Nanobody variants against a bacterial GIY-YIG domain protein

The binder covers a surface of a bacterial GIY-YIG domain-containing protein where a helical stretch lies beside strands and loops. The helical part presents leucines, a lysine and a tryptophan, while the strands offer nonpolar side chains and backbone groups free to hydrogen bond.

Target sequence: MKVFVYIVKCVDNSLYTGISKNLKNRLWQHNNSKLVAKSLRGKLPVVLVYSETHKTMGEALKRESEIKSWRREKKLKLINSLH

Starting nanobody: QVQLQESGGGLVQAGGSLRLSCAASERTISMVYAGWYRQAPGKEREFVATIWWNGNTNYADSVKGRFTISRDNAKNTVYLQMNSLKPEDTAVYYCAANIEISDNLRAYWGQGTQVTVSS

Structure prediction before any mutation:
């Protein structure tokens, strides 16, 4: 199983962290449908700026929670890393 | 490894036009999303225009009606036609793409190309 933990950048430069098994479809939903995350409404379009994969939903959820707890500067450090 | 290379920047007088190009290095790739962003000195990078695989486009209000994003899938290239340029459009312009390779969707950024609009 492949689960993405990802970060998008909003039009106002804010960062949003999420998870999805189908990242391409999720990005399309955020930008083009009513299925957009509530917190992203009014901040579209968003662009994917970072992604990583995990083998299980449990691992992905832990990582998502970790990233969400970070200050902006730490998130930007992750985004700018060479992978 | 996929690399994005911008070209077409330069110095132009206000009212003029430039066409930016962003070429992806790999032939057999799926560009799900592509776009242009810009960053002026001392400011955060801001959204300019995007295009999706199905042809849908979005523009920042500040460039609407003046800039046009397009893509040539055969060349794996995305373009930004910039007309009626203003000094406020002066910035480094970055190409961004979300590209799917072997079922992995990743974000790529180009190195940037300078656009300078003189009054």
């Amino acid at each position: 199983m492949k689960v993405f933990v990802y970060i998008v950048k909003c039009v106002d430069n804010s960062l949003y962290t999420g998870i999805s098994k189908n990242l391409k479809n999720r990005l399309w939903q955020h930008n083009n449908s009513k299925l957009v995350a509530k917190s992203l409404r009014g901040k579209l379009p968003v662009v994917l700026v970072y992604s990583e994969t995990h083998k299980t939903m449990g691992e992905a959820l832990k990582r998502e929670s970790e990233i969400k707890s970070w200050r902006r500067e730490k998130k930007l450090k992750l985004i700018n890393s060479l992978h | 490894q996929v690399q994005l290379q911008e070209s077409g920047g330069g110095l132009v007088q206000a009212g003029g036009s430039l066409r930016l190009s962003c070429a992806a290095s790999e032939r057999t790739i799926s560009m799900v999303y592509a776009g242009w962003y810009r960053q002026a000195p001392g400011k955060e990078r801001e959204f300019v225009a995007t295009i999706w695989w199905n042809g849908n486009t979005n523009y920042a209000d500040s460039v609407k009606g003046r800039f046009t994003i397009s893509r040539d899938n055969a060349k794996n290239t995305v373009y930004l036609q910039m007309n009626s340029l203003k000094p406020e459009d002066t910035a480094v312009y970055y190409c961004a793409a979300n590209i799917e390779i072997s079922d992995n969707l990743r974000a790529y950024w180009g190195q940037g190309t300078q656009v300078t609009v003189s009054s």

Numbering runs sequentially along each chain, without an antibody scheme. Every structure and every effect on binding described here is computed, not measured. Each design is built on the running best, initially the starting nanobody, and its replacements are kept only if it ranks higher.

Design 1 is W53E/N104L/A107P. W53 in CDR2 rests on target W28; in CDR3, N104 hydrogen bonds to target K2 and A107 lies against target L48 and V49. The design ranks far higher and becomes the running best. E53 forms a salt bridge with target K24, L104 meets target F4, and P107 keeps the alanine's contacts, while binder D103 loses its backbone bond to target K2. Charge pairing, nonpolar contact and a stiffer loop may all contribute.

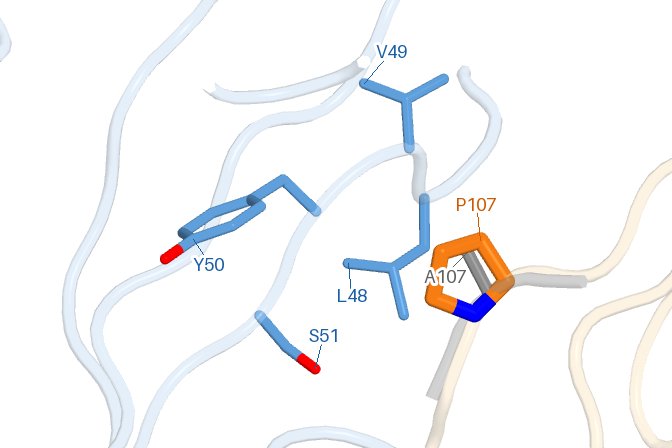
A107P beside target L48, V49, Y50 and S51, with the old side chain gray, the new one orange and target residues blue. Each close-up shows one of several predicted models, with close polar atoms joined by dashes; the description keeps to bonds found in a majority of the models.

Design 2 makes Y33L/E100A. Y33 in CDR1 contacts target V47, and E100 in CDR3 pairs with target K24. The predicted gain is large, and both replacements carry forward. L33 still meets V47, A100 has no steady contact, and binder D103 gains a salt bridge to target K2. Leucine may fit the nonpolar patch better, and E100 may be dispensable with E53 serving the same lysine.

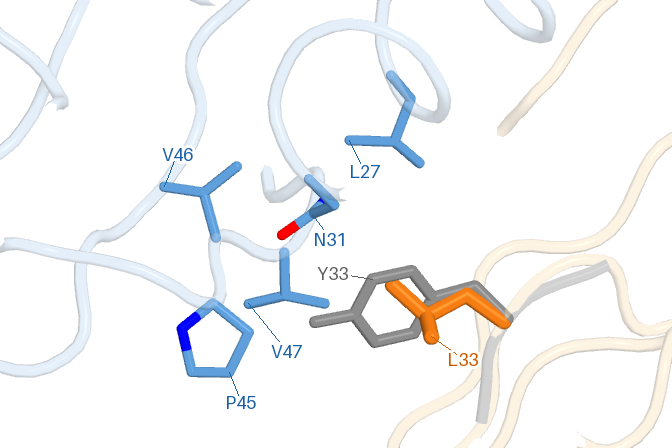
Y33L with target L27, N31, P45, V46 and V47.

Design 3, V32A/L104V, shortens side chains that lie against target K24 and F4, respectively. It ranks lower. Both contacts persist and binder L105 reaches target K24, but the bridge from D103 to target K2 disappears. The smaller side chains perhaps fill their sites less well.

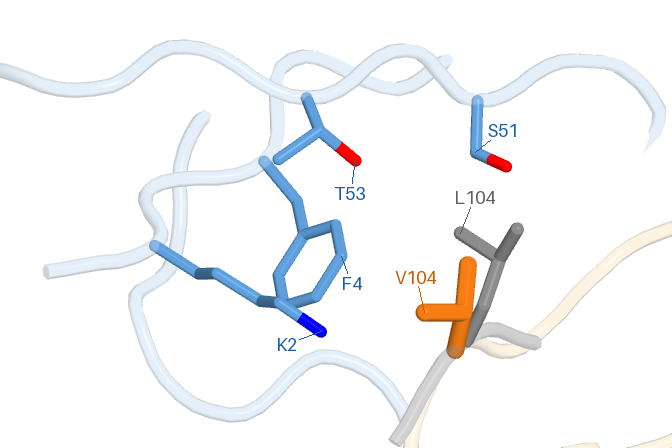
L104V near target K2, F4, S51 and T53.

Design 4 applies E53W/L104N to the glutamate paired with target K24 and the leucine on target F4. The result is a predicted loss. W53 leans on K24 without a complementary charge, and N104 bonds to target K2, which D103 releases. The missing salt bridges are a plausible cause.

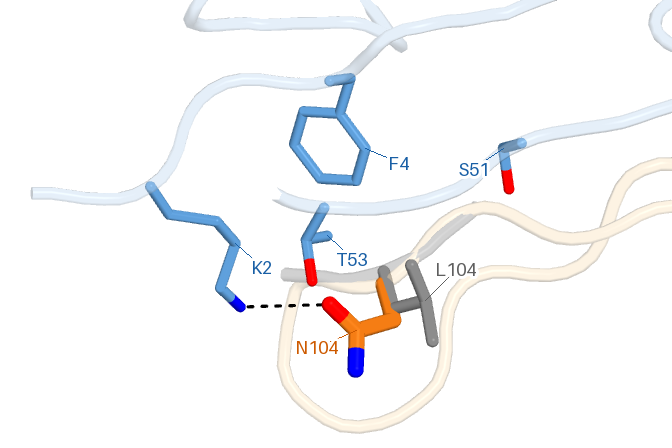
L104N with target K2, F4, S51 and T53.

Design 5 is E53S/N98D. E53 pairs with target K24, while N98 in CDR3 touches target L27 and L48 and hydrogen bonds to the latter's backbone. It ranks far lower, and no reliable binding arrangement emerges. Serine lacks the charge, and aspartate cannot donate a hydrogen bond as the amide can; either could matter.

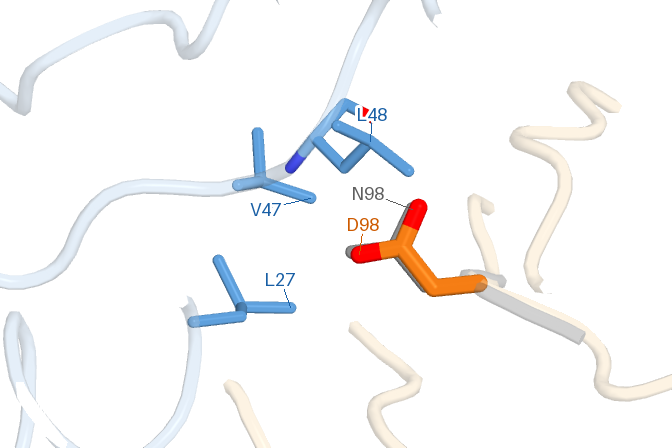
N98D laid onto the earlier design's pose, near target L27, V47 and L48.

Design 6 combines V32R/W52A/E53Q. V32 and E53 both engage target K24, and W52 in CDR2 spans target L27, W28 and N31. A large predicted loss follows, with the binder's placement left uncertain. Removing the broad ring may cost packing, and the shift toward positive charge probably suits the lysine poorly.

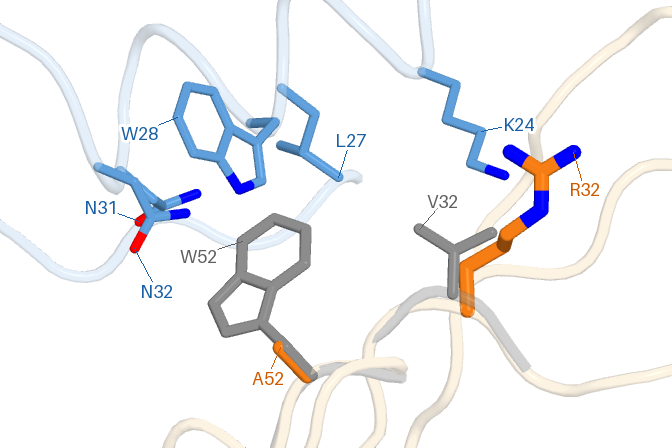
W52A and V32R laid onto the earlier design's pose, with target K24, L27, W28, N31 and N32.

Design 7 carries T28S/A34S/L104N. T28 and A34 in CDR1 have no lasting target contact, and L104 sits on target F4. The ranking is essentially unchanged, so the running best stands. Neither serine engages the target, and N104 only grazes F4. Close contact there seems dispensable, unless the serines compensate.

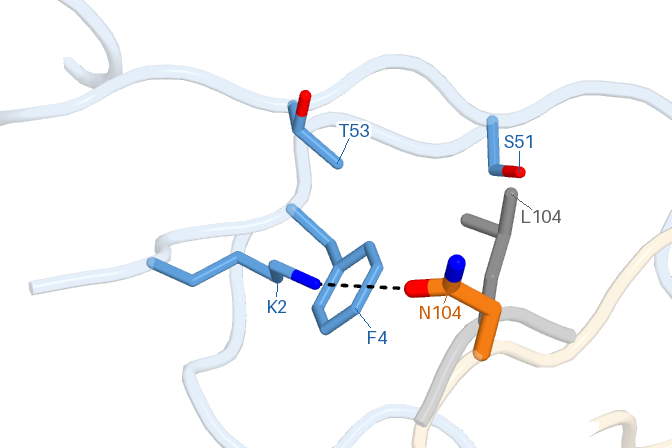
L104N beside target K2, F4, S51 and T53.

Design 8 is N58Y/R106M/P107Y. N58 brushes target P45, R106 brushes target L48 and S51, and P107 rests on target L48 and V49. It ranks far lower. Y58 hydrogen bonds to target N31 and N32, M106 makes no steady contact, and Y107 extends to target V47. Meanwhile binder Y37 loses V47, and L105 loses its backbone bond to target S51. The added bulk may disrupt the fit along the strand, outweighing the new contacts.

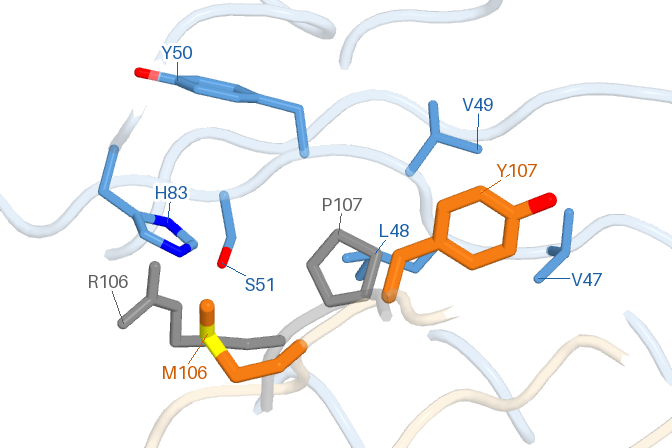
P107Y and R106M with target V47 through S51 and H83.

Design 9 makes the single replacement N56T, at a CDR2 residue lightly touching target N32. This brings a predicted gain and a new running best. T56 only skims target W28 and N32, so the contacts do not explain the improvement.

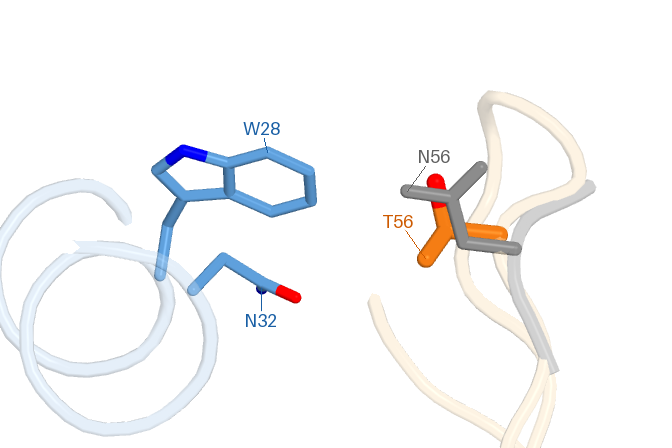
N56T near target W28 and N32.

Design 10 is N54E/L104N/P107A. N54 in CDR2 contacts target W28, L104 contacts target F4, and P107 covers target L48, V49 and Y50. The design ranks lower. E54 and N104 make only glancing contacts, and A107 retains just V49. Thinner packing is the likely cost, though no single replacement can be blamed.

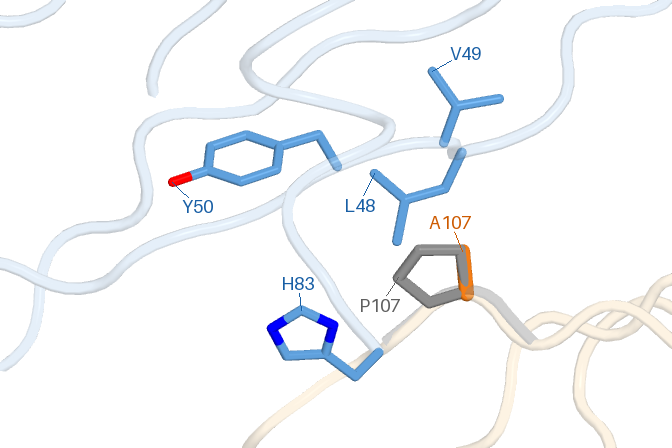
P107A with target L48, V49, Y50 and H83.

Design 11, W52I, replaces only the ring lying across target L27, W28 and N31. The predicted loss is large. I52 merely grazes target N32, and binder N54 loses W28; a new salt bridge from framework E44 to target R72 does not compensate. This helical surface appears to need a broad, flat side chain, beyond simple hydrophobicity.

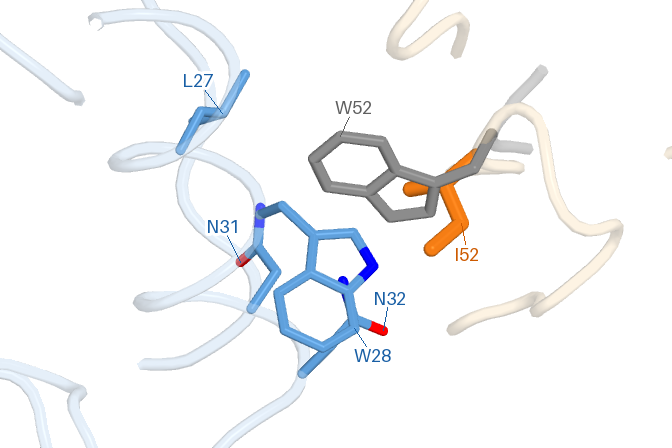
W52I beside target L27, W28, N31 and N32.

Design 12 makes N54G/L105I. N54 touches target W28, while L105 in CDR3 sits against target L23 and L48 and bonds through its backbone to target S51. It ranks far lower. G54 loses its contact, yet I105 keeps the leucine's partners and adds target K24 and L27. The contacts alone offer no clear explanation.

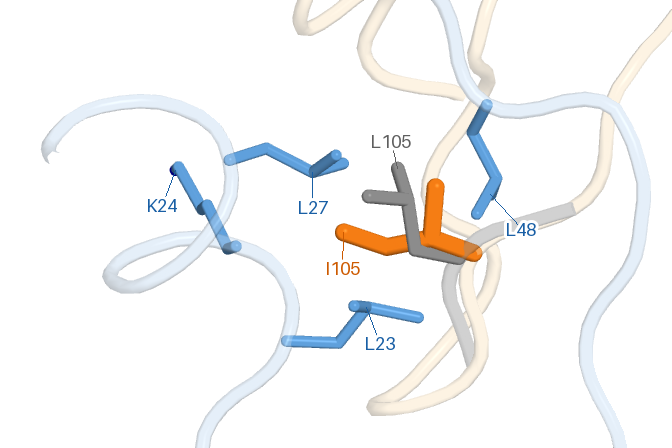
L105I among target L23, K24, L27 and L48.

Design 13 is N54G alone, removing the side chain against target W28. It ranks about level and is not kept. The contact again disappears, so the loss in design 12 points to L105I, alone or in combination. Isoleucine's branching next to the backbone may fit that site poorly.

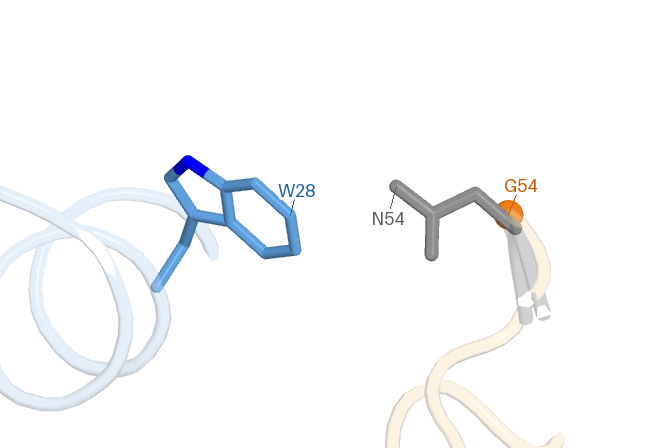
N54G beside target W28.

Design 14 combines V32Q/N54M/P107V. V32 meets target K24, N54 meets target W28, and P107 lies along target L48 through Y50. The outcome is a large predicted loss, with no dependable model of the complex. Losing proline's rigidity or valine's compact shape could be responsible, but the effects cannot be separated.

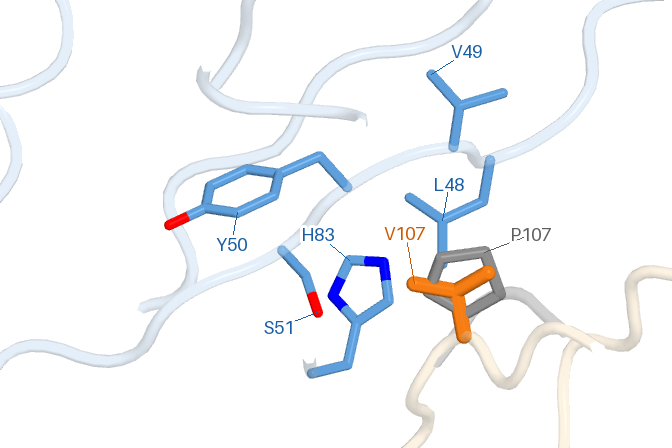
P107V laid onto the earlier design's pose, near target L48 through S51 and H83.

Design 15 is W52M/L104I/R106F. W52 covers target L27, W28 and N31, L104 meets target F4, and R106 skims target L48, S51 and H83. It ranks far below the running best. I104 keeps F4, and F106 just brushes L48. M52 keeps W28 and N31 but loses L27, which binder L33 and L105 now touch, and binder N54 leaves W28. Given design 11, the missing ring is the likeliest cause.

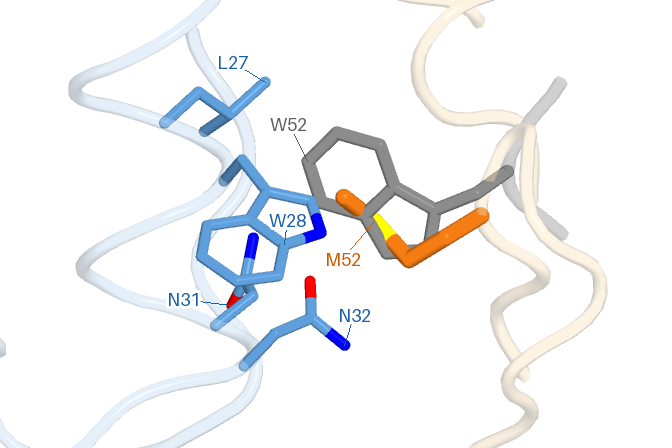
W52M with target L27, W28, N31 and N32.

Design 16 makes N98L/R106Y. N98 lies against target L48 and bonds to its backbone, while R106 lightly touches target L48, S51 and H83. The predicted loss is large, and the binder cannot be placed with confidence. Leucine cannot make the amide's hydrogen bond, a reading consistent with design 5, although neither design changes N98 alone.

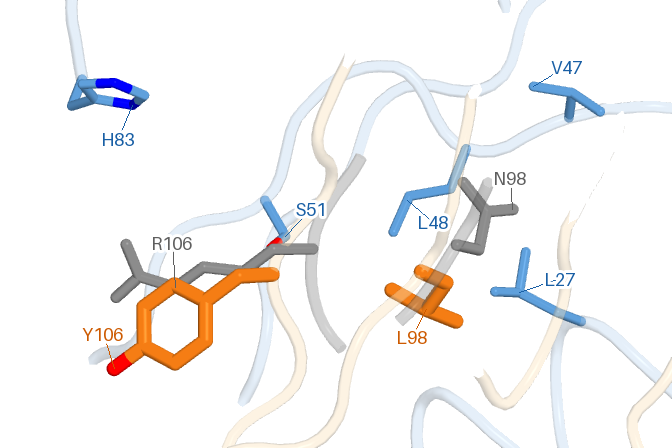
N98L and R106Y laid onto the earlier design's pose, with target L27, V47, L48, S51 and H83.

The overall best is design 9, carrying Y33L/W53E/N56T/E100A/N104L/A107P. It ranks far higher than the start, and its interface is predicted with confidence.

Final sequence: QVQLQESGGGLVQAGGSLRLSCAASERTISMVLAGWYRQAPGKEREFVATIWENGTTNYADSVKGRFTISRDNAKNTVYLQMNSLKPEDTAVYYCAANIAISDLLRPYWGQGTQVTVSS

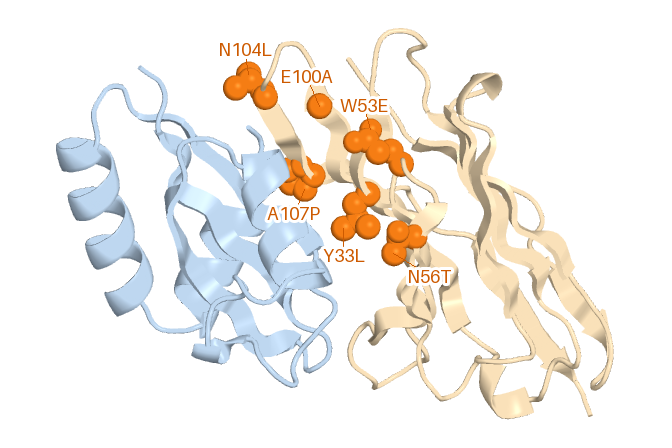
The final complex, target pale blue and binder pale orange, with side chains that differ from the start as orange spheres.

On the helical side, the predictions favor tryptophan at binder position 52 across target L27, W28 and N31, with glutamate at 53 and valine at 32 beside target K24. Threonine is preferred to asparagine at 56, and position 54 can do without its side chain. Along the strands, they favor leucine at 33 on target V47, together with alanine at 100; an amide at 98 for the backbone of target L48; leucine at 105 against target L23 and L48; and proline at 107 over target L48 through Y50. Leucine at 104 suits target F4 but appears less essential. Framework Y37, E44, R45 and F47 complete the modelled interface and remain untested.

Most of these preferences rest on grouped replacements. With that limit, the predictions argue against aliphatic side chains at 52, aspartate or leucine at 98, isoleucine at 105, bulk at 107 and loss of the negative charge near target K24. Added contacts alone do not make a design rank higher.